# Side-chain replacements in a nanobody modeled against a HicB family protein

## The starting interface

The starting design is a 125-residue nanobody (VHH) that lies across the strands and an adjoining helix of a HicB family protein from Cyanophyceae. The target sequence may represent a single domain.

Target sequence: MLTYKGYTGNIEIDLDTGILFGRVLDIKDVITFQGQTVEEARQEFYNSIDDYLEFCEELGETPEQPLADQLTFQKTP

Starting design: QVQLQESGGGLVQAGGSLRLSCAASGHSISRLDVGWFRQAPGKEREFVGAILWLGTITSYADSVKDRFTISRDNAKNTVYLEMNNLKPEDTAVYYCAADEGSKFLIRPPGAYDYWGQGTQVTVSS

Predicted structure:
Amino acid sequence: MLTYKGYTGNIEIDLDTGILFGRVLDIKDVITFQGQTVEEARQEFYNSIDDYLEFCEELGETPEQPLADQLTFQKTP
Amino acid sequence: QVQLQESGGGLVQAGGSLRLSCAASGHSISRLDVGWFRQAPGKEREFVGAILWLGTITSYADSVKDRFTISRDNAKNTVYLEMNNLKPEDTAVYYCAADEGSKFLIRPPGAYDYWGQGTQVTVSS
């Protein structure tokens, strides 16, 4: 399981192409990454999250926080 | 390069249905991430939904969720947007867009390298 800045992701393999790919987990938005090796896929996971955070900042939107959402759920109605 | 051509737009009454097509040439649709966007007069282009080729992922904007469905027909090299229970606020020019990069965000228009010319959908009340 990949982790970066509070986000998580899993690497899957596309058997037809051999490409390693995945999606950032536990958020509504769709953020994907791929690579030919685990190292490349991990780097693209980092890059996709950095791009997402930059996009949110440019729009003035608060990024989704899957870990923060879980922790907040139990403290407030 | 990749060329995208939308078709299937038109005038429809509220509550009706339409299916838009996004036909690709110069590239196999089976290896592209495809998104649908729409733009009403005087508004910015807005994300509608996307279908990604790796992992068979589909995702939709909240405003169209459960009413719109995106599908892919690799044999016809075409992506479809099936729109049901249409409302006047769905009136817009609809664009398909595509990307083949190694990282991808579905919502920003800037994430997509290739764009179609657009097809008008008008929903009368």

Numbering is sequential along each chain and follows no antibody scheme. All structures and effects on binding are computed, and none has been tested by experiment.

In the binder's CDR2, Trp53 and Leu54 cover a patch that includes target Ile19 and Phe21. In CDR3, the backbones of Ser102 and Phe104 pair with target strand residues Gln34 and Thr32, while Leu105 sits between target Ile31 and Tyr52. Binder Lys103 forms a salt bridge with target Asp51, and binder Arg107 with target Asp29 and Glu61. Each trial alters the parent, meaning the best design so far, and replacements are always in the binder.

## CDR3 along the helix and strand

Trial 1. When Pro108 to Phe and Gly110 to Arg are applied, binding should strengthen. Proline touches only target Phe55, whereas Phe108 spreads over target Tyr52, Phe55, Cys56 and Leu59, a hydrophobic patch suited to an aromatic ring. Arg110 reaches where glycine cannot, forming salt bridges with target Glu54 and Glu58 and lying against Phe55. Either CDR3 replacement could contribute, and both are carried forward.

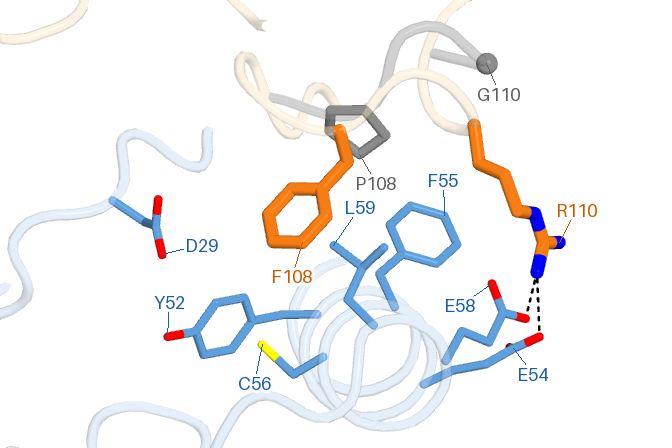
Pro108 to Phe and Gly110 to Arg near target Tyr52, Glu54, Phe55, Glu58 and Leu59, with old side chains gray, new ones orange and target residues blue. Throughout, dashed lines are the polar contacts of just the one model drawn; only those that persist from model to model count as bonds in the text.

Trial 2. With Lys103 to Tyr and Ile106 to Trp in place, the target is predicted to be engaged less well than by the parent. Tyr103 adds contact with target Phe33 but trades the salt bridge to Asp51 for a hydrogen bond. Trp106 keeps target Val30 and reaches Thr32, while binder Ser102 loses its hydrogen bond to target Glu44. The added packing may not make up for the lost polar pairings.

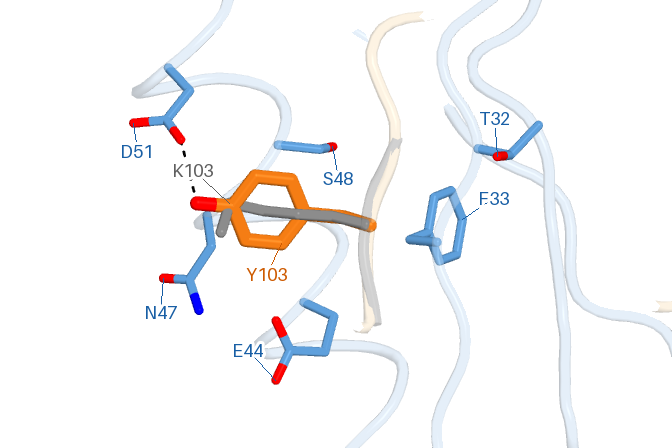
Lys103 to Tyr among target Phe33, Asn47, Ser48 and Asp51.

Trial 3. For the variant combining Gly55 to Tyr, Ser102 to Leu, Phe104 to Ile and Phe108 to Ser, predicted affinity declines. In CDR2, Tyr55 gains contact with target Glu12 and Phe21. Leu102 and Ile104 preserve the backbone pairing, although leucine cannot hydrogen-bond to target Glu44. Ser108 retains only Phe55 of the target's hydrophobic patch, a plausible cost that cannot be separated from the other replacements.

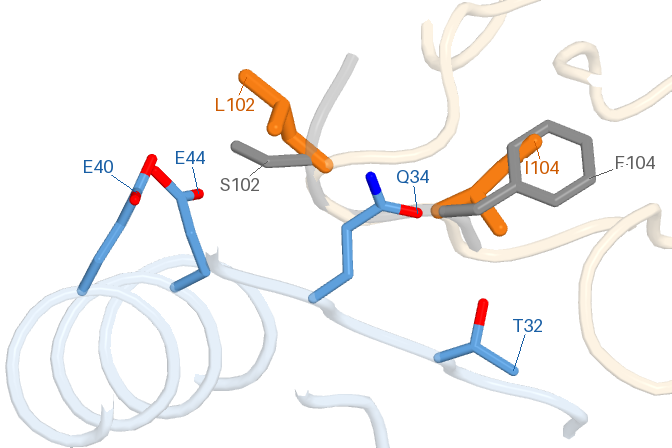
Ser102 to Leu and Phe104 to Ile beside target Thr32, Gln34, Glu40 and Glu44.

## The strand face and neighboring loops

Trial 4. By the model's reckoning, the variant with Leu52 to Asn and Phe104 to Ser is a much weaker binder than the parent. The polar Asn52 gives up leucine's CDR2 contact with target Thr32. Ser104 still pairs with the Thr32 backbone, but binder Ile106 loses its backbone bond to target Val30. Removing two hydrophobic side chains may deprive the loops of support against the strand.

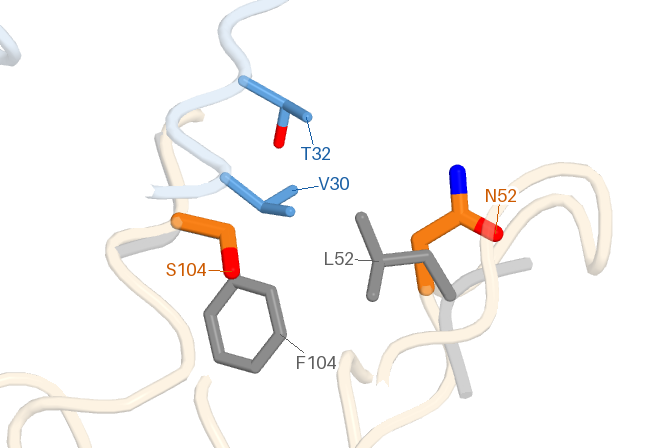
Leu52 to Asn and Phe104 to Ser near target Val30 and Thr32.

Trial 5. In this model, Arg31 to Lys and Ser102 to Leu appear to leave the binder worse at binding the target. Position 31, in CDR1, only grazes the target with either side chain. Leu102 here loses serine's backbone bond to target Gln34 and its contact with Glu44, and binder Lys103 withdraws from target Asn47 and Ser48. This stretch of CDR3 seems poorly seated in this particular combination.

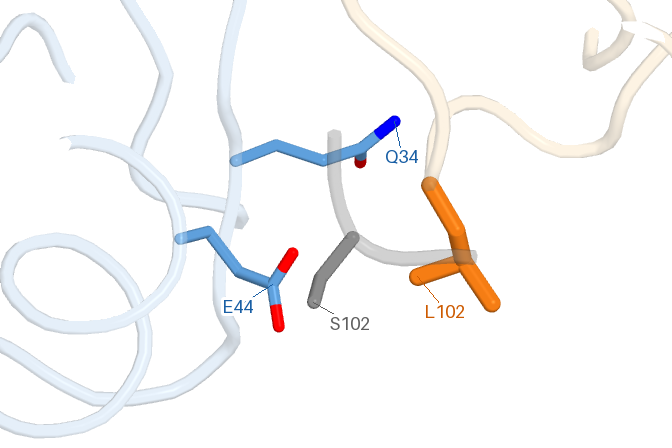
Ser102 to Leu beside target Gln34 and Glu44.

Trial 6. The variant with Arg31 to Ser and Ile106 to Trp is computed to bind more weakly. Ser31 gives up arginine's marginal contact with target Thr17 and Ile19, and Trp106 meets only target Val30, as isoleucine does. Binder Leu52 and Leu54 lose target Thr32 and Gln34, respectively. Both variants containing Trp106 fall behind, hinting that bulk is unhelpful there, though neither isolates it.

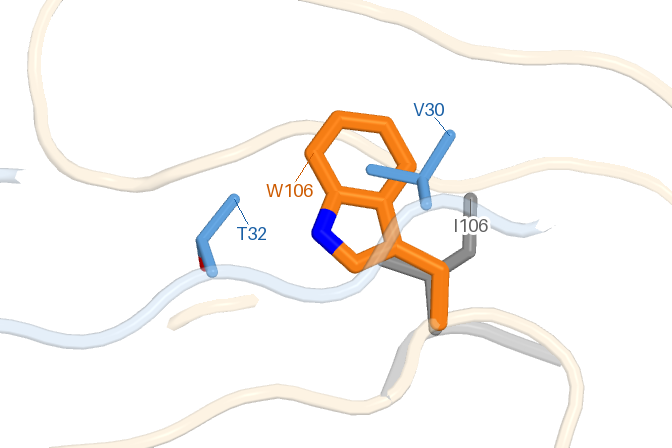
Ile106 to Trp beside target Val30 and Thr32.

Trial 7. When Leu105 to Phe and Arg107 to Tyr are applied, binding is expected to weaken sharply. Phe105 keeps target Tyr52 and Phe55 but loses Ile31 and Asp51, suggesting that a rigid ring fits between strand and helix less well than leucine. Tyr107 hydrogen-bonds to the target backbone at Lys28 and Val30, but, being neutral, forfeits the salt bridges to Asp29 and Glu61.

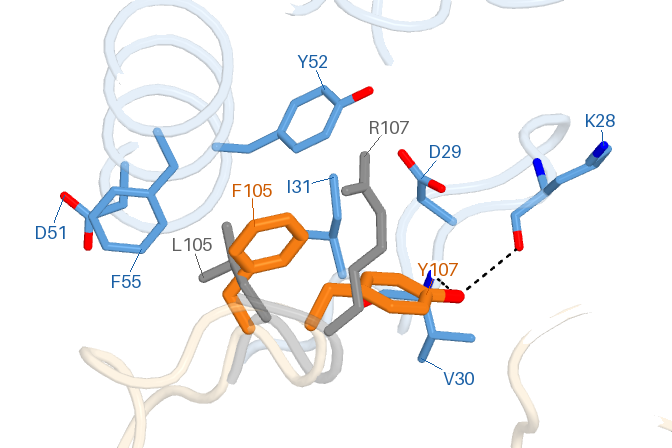
Leu105 to Phe and Arg107 to Tyr among target Asp29, Val30, Ile31, Tyr52 and Phe55.

Trial 8. With Trp53 to Ile and Arg107 to His in place, modeled engagement of the target is poorer than the parent's. Ile53 does not maintain tryptophan's contact with target Ile19. Histidine, shorter than arginine and mostly uncharged, still touches target Asp29 but makes no salt bridge to it or to Glu61. Either loss could account for the decline.

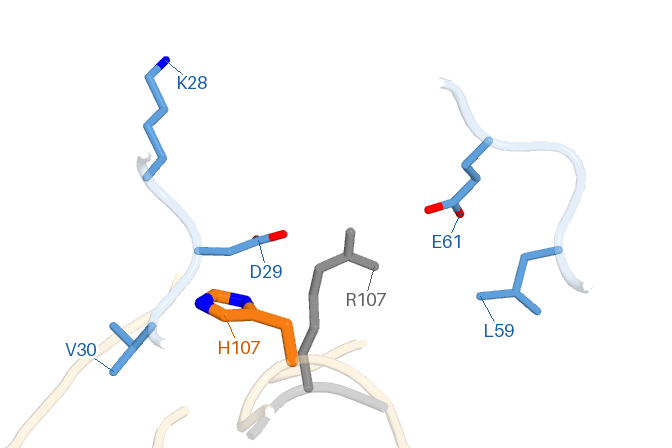
Arg107 to His near target Lys28, Asp29 and Glu61.

Trial 9. For the variant with Arg31 to His and Leu52 to Val, predicted affinity improves. His31 has no lasting contact with the target, where arginine had a faint one, and Val52 rests on target Thr32 as leucine does. The contacts do not explain the gain. Both replacements enter the parent.

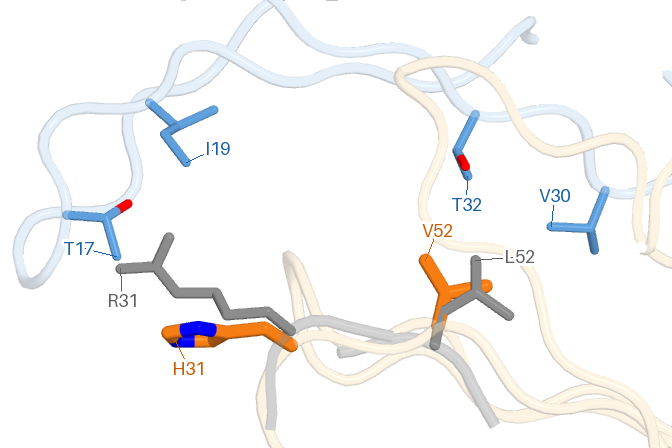
Arg31 to His and Leu52 to Val near target Thr17, Ile19, Val30 and Thr32.

Trial 10. By the model's reckoning, Ser102 to Leu with Ile106 to Pro gives a stronger binder than the parent. Leu102 loses the hydrogen bond to target Glu44 but keeps the backbone pairing with Gln34, and lies along Gln34, Glu40 and Glu44. Pro106, which has no amide hydrogen, gives up the backbone bond to target Val30 while still resting against it. Binder Trp53 gains a hydrogen bond to target Gln34.

Because Leu102 also appears in trials 3 and 5, its value may depend on context, perhaps on proline stiffening the loop. Both replacements are kept.

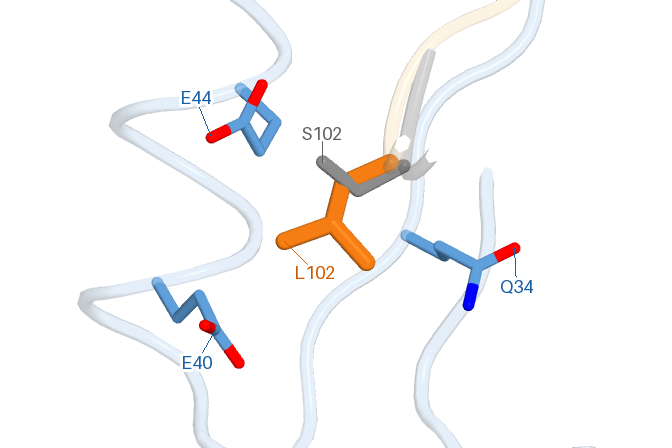
Ser102 to Leu against target Gln34, Glu40 and Glu44.

## Packing across CDR2 and CDR3

Trial 11. In this model, Ile57 to Ser, Leu102 to Phe, Leu105 to Pro and Phe108 to Met appear to leave the binder far worse at binding. The variant cannot be placed reliably on the target, so its contacts are unknown. In the parent, Ile57 touches target Phe21, and the other three positions supply much of CDR3's hydrophobic packing. Disturbing them together may remove too much of that fit.

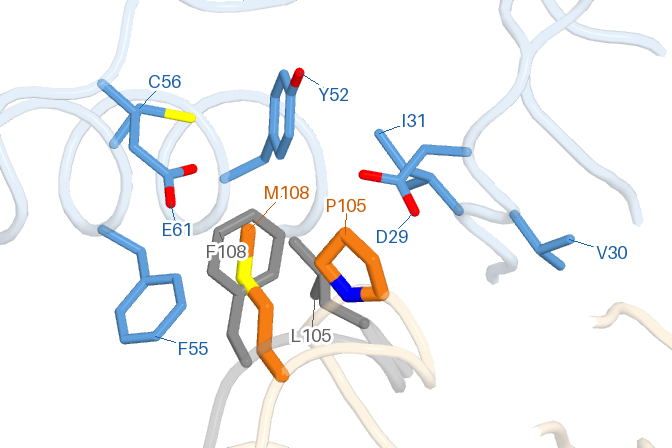
Leu105 to Pro and Phe108 to Met, shown with target Ile31, Tyr52, Phe55 and Cys56.

Trial 12. The variant with Val52 to Tyr and Phe104 to Met is computed to bind much more weakly. Tyr52 adds target Val30 to valine's contact with Thr32, and Met104 retains the backbone pairing. However, binder Leu54 loses target Ile19 and Gln34, and binder Leu105 loses target Ser48. The larger residue at position 52 may crowd the loops, or the Phe104 ring may be needed to brace them.

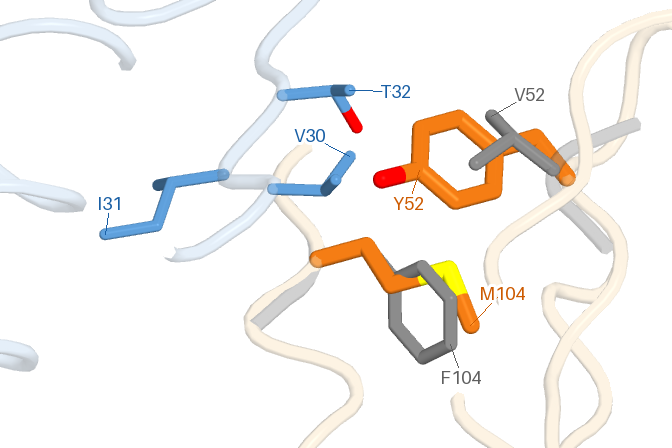
Val52 to Tyr and Phe104 to Met beside target Val30, Ile31 and Thr32.

Trial 13. When Ser59 to Ala and Phe108 to Leu are applied, binding should weaken. Ala59 preserves serine's CDR2 contact with target Val30. Leu108 keeps target Phe55 but no longer reaches Tyr52, Cys56 or Leu59, so hydrophobicity alone seems insufficient to cover this patch. Salt bridges from binder Arg110 to target Glu54 and from binder Asp62 to target Lys28 also disappear.

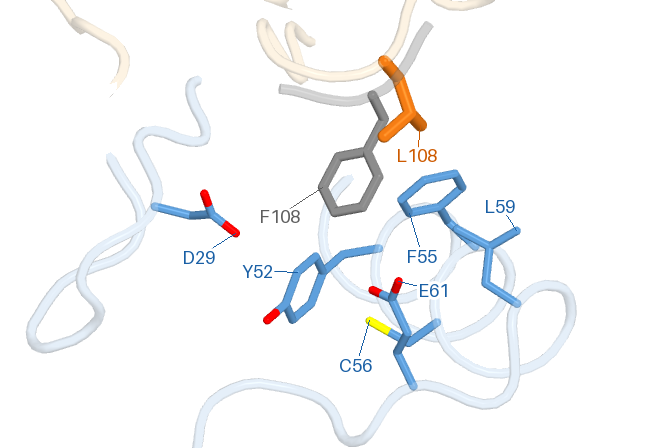
Phe108 to Leu near target Tyr52, Phe55, Cys56 and Leu59.

Trial 14. With Leu102 to Phe and Ala111 to Leu in place, the target is predicted to be engaged far less well. Phe102 retains target Gln34 and Glu44 but loses Glu40. At position 111 in CDR3, leucine only brushes target Phe55, as alanine does. Such modest contact changes do not explain so large a decline.

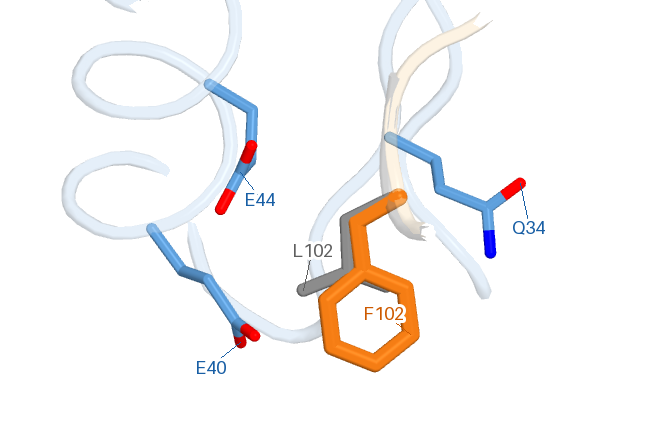
Leu102 to Phe beside target Gln34, Glu40 and Glu44.

Trial 15. For the variant combining Ser28 to Thr, His31 to Thr, Leu54 to Ile and Asp99 to Asn, predicted affinity improves. Ile54 keeps leucine's contacts with target Asp14, Ile19 and Phe21 and loses Gln34. The two CDR1 positions and position 99 in CDR3 make no sustained contact before or after. No new contact accounts for the gain, although removing a negative charge may help against this acidic target. All four replacements are carried forward.

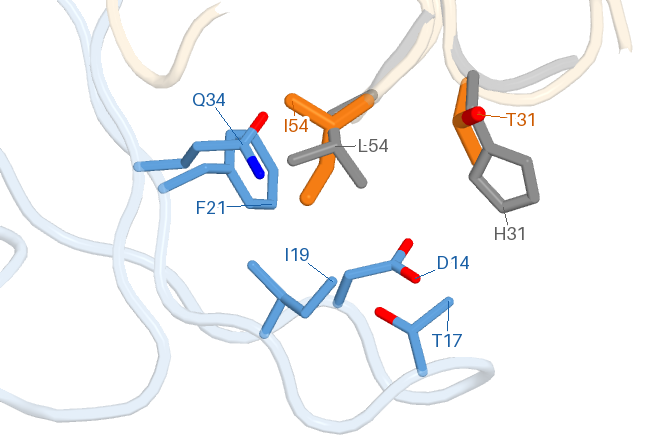
Leu54 to Ile and His31 to Thr near target Asp14, Thr17, Ile19, Phe21 and Gln34.

Trial 16. By the model's reckoning, Val52 to Ser, Trp53 to Lys, Leu102 to Lys and Lys103 to Ser together give a weaker binder than the parent. Lys102 gains a salt bridge to target Glu40, but Ser103 loses the one to Asp51. Ser52 leaves target Thr32, and Lys53 gives up tryptophan's packing on Ile19 and hydrogen bond to Gln34. The new charge pair apparently cannot offset these losses.

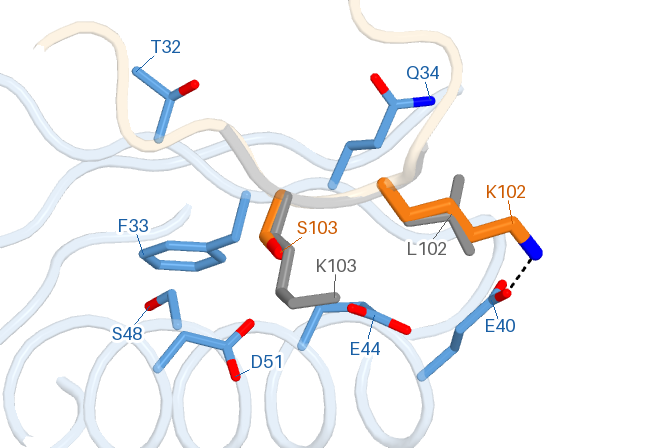
Leu102 to Lys and Lys103 to Ser among target Gln34, Glu40, Glu44, Ser48 and Asp51.

## The helix end and its flanking acidic residues

Trial 17. In this model, Arg107 to His and Phe108 to Thr appear to leave the binder much worse at binding. No dependable binding orientation emerges. In the parent, these residues supply the salt bridges to target Asp29 and Glu61 and the cover over Tyr52, Phe55, Cys56 and Leu59. Shortening both probably leaves this part of CDR3 without an anchor.

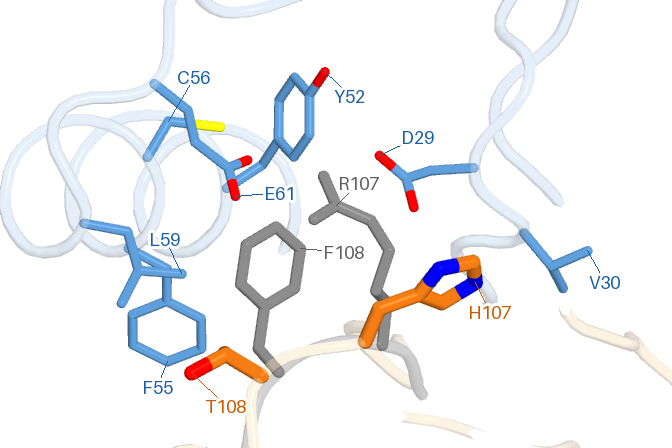
Arg107 to His and Phe108 to Thr, with the variant overlaid on the parent's pose, near target Asp29, Tyr52, Phe55 and Glu61.

Trial 18. The variant with Leu105 to Tyr and Arg110 to Gly is computed to bind far more weakly. Tyr105 gains a hydrogen bond to target Asp29 but loses Ser48 and Asp51, and Gly110 forfeits the salt bridges to Glu54 and Glu58. Binder Phe108, although unchanged, loses target Tyr52, Cys56 and Leu59. Its seating therefore seems to depend on one or both of these neighbors.

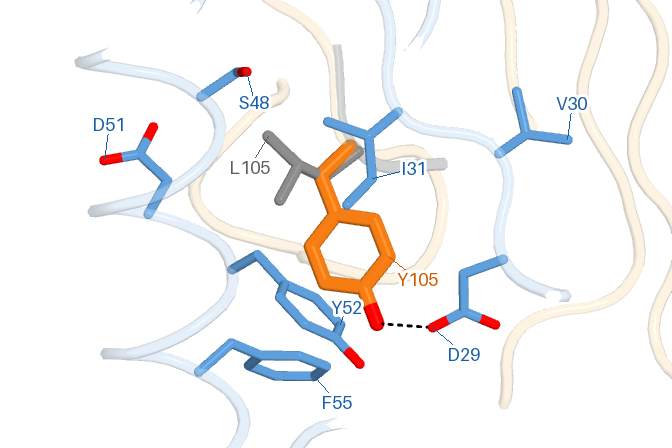
Leu105 to Tyr among target Asp29, Ile31, Asp51, Tyr52 and Phe55.

Trial 19. When Arg107 to Leu and Phe108 to Arg are applied, binding is expected to weaken greatly. Leu107 touches target Lys28 and Asp29, while Arg108 takes over the salt bridges to Asp29 and Glu61 and abandons the hydrophobic patch. The binder shifts, with Val52 losing target Thr32 and Trp53 losing target Ile19 and its bond to Gln34. Keeping the charge pairs seems insufficient without the aromatic packing and the original orientation.

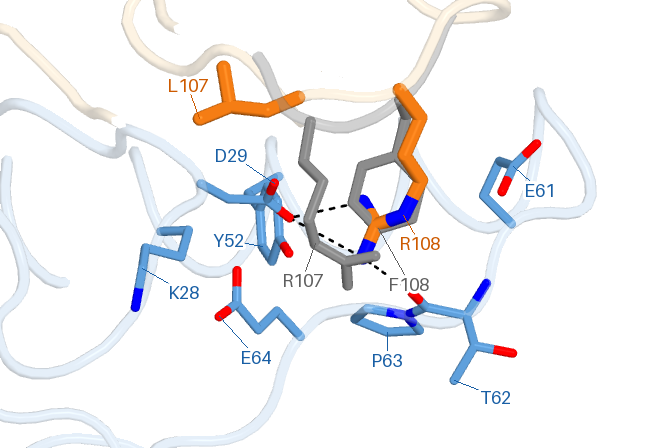
Arg107 to Leu and Phe108 to Arg, with the parent overlaid on the new pose, near target Lys28, Asp29, Tyr52 and Glu61.

## The final interface

The best design is the product of trial 15, which also carries forward the changes from trials 1, 9 and 10. It differs from the start at Thr28, Thr31, Val52, Ile54, Asn99, Leu102, Pro106, Phe108 and Arg110. It is predicted to bind far better than the starting design, and its interface is modeled with confidence.

Final design: QVQLQESGGGLVQAGGSLRLSCAASGHTISTLDVGWFRQAPGKEREFVGAIVWIGTITSYADSVKDRFTISRDNAKNTVYLEMNNLKPEDTAVYYCAANEGLKFLPRFPRAYDYWGQGTQVTVSS

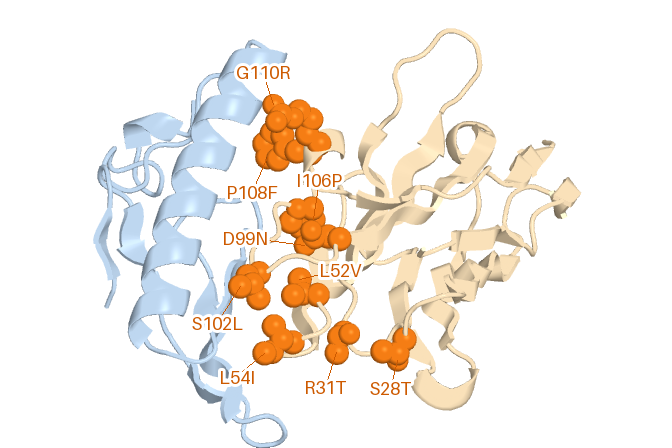
The final complex, with the target pale blue, the binder pale orange and side chains that differ from the start as orange spheres.

Every trial combines replacements, so preferences at single positions are inferences. The predictions favor a CDR3 that pairs its backbone with target Thr32 and Gln34 and packs against the helix. Binder Phe108 covers target Tyr52, Phe55, Cys56 and Leu59, and binder Leu105 fits between target Ile31 and the helix. Positive side chains surround this core, with binder Lys103 facing target Asp51, Arg107 facing Asp29 and Glu61, and Arg110 facing Glu54 and Glu58.

Along the strands, the predictions favor binder Leu102 together with Pro106, and retention of Phe104 even though it contacts the target through its backbone. In CDR2 they favor compact Val52 on target Thr32, Trp53 on target Ile19 and Gln34, and aliphatic Ile54 on target Ile19 and Phe21.

The predictions argue against aromatic rings at binder positions 102, 105 and 106, polar or bulky residues at 52, smaller or charged residues at 108, and loss of the positive charges at 103, 107 and 110. An added contact tends not to help when the same variant gives up the hydrophobic core or its surrounding salt bridges.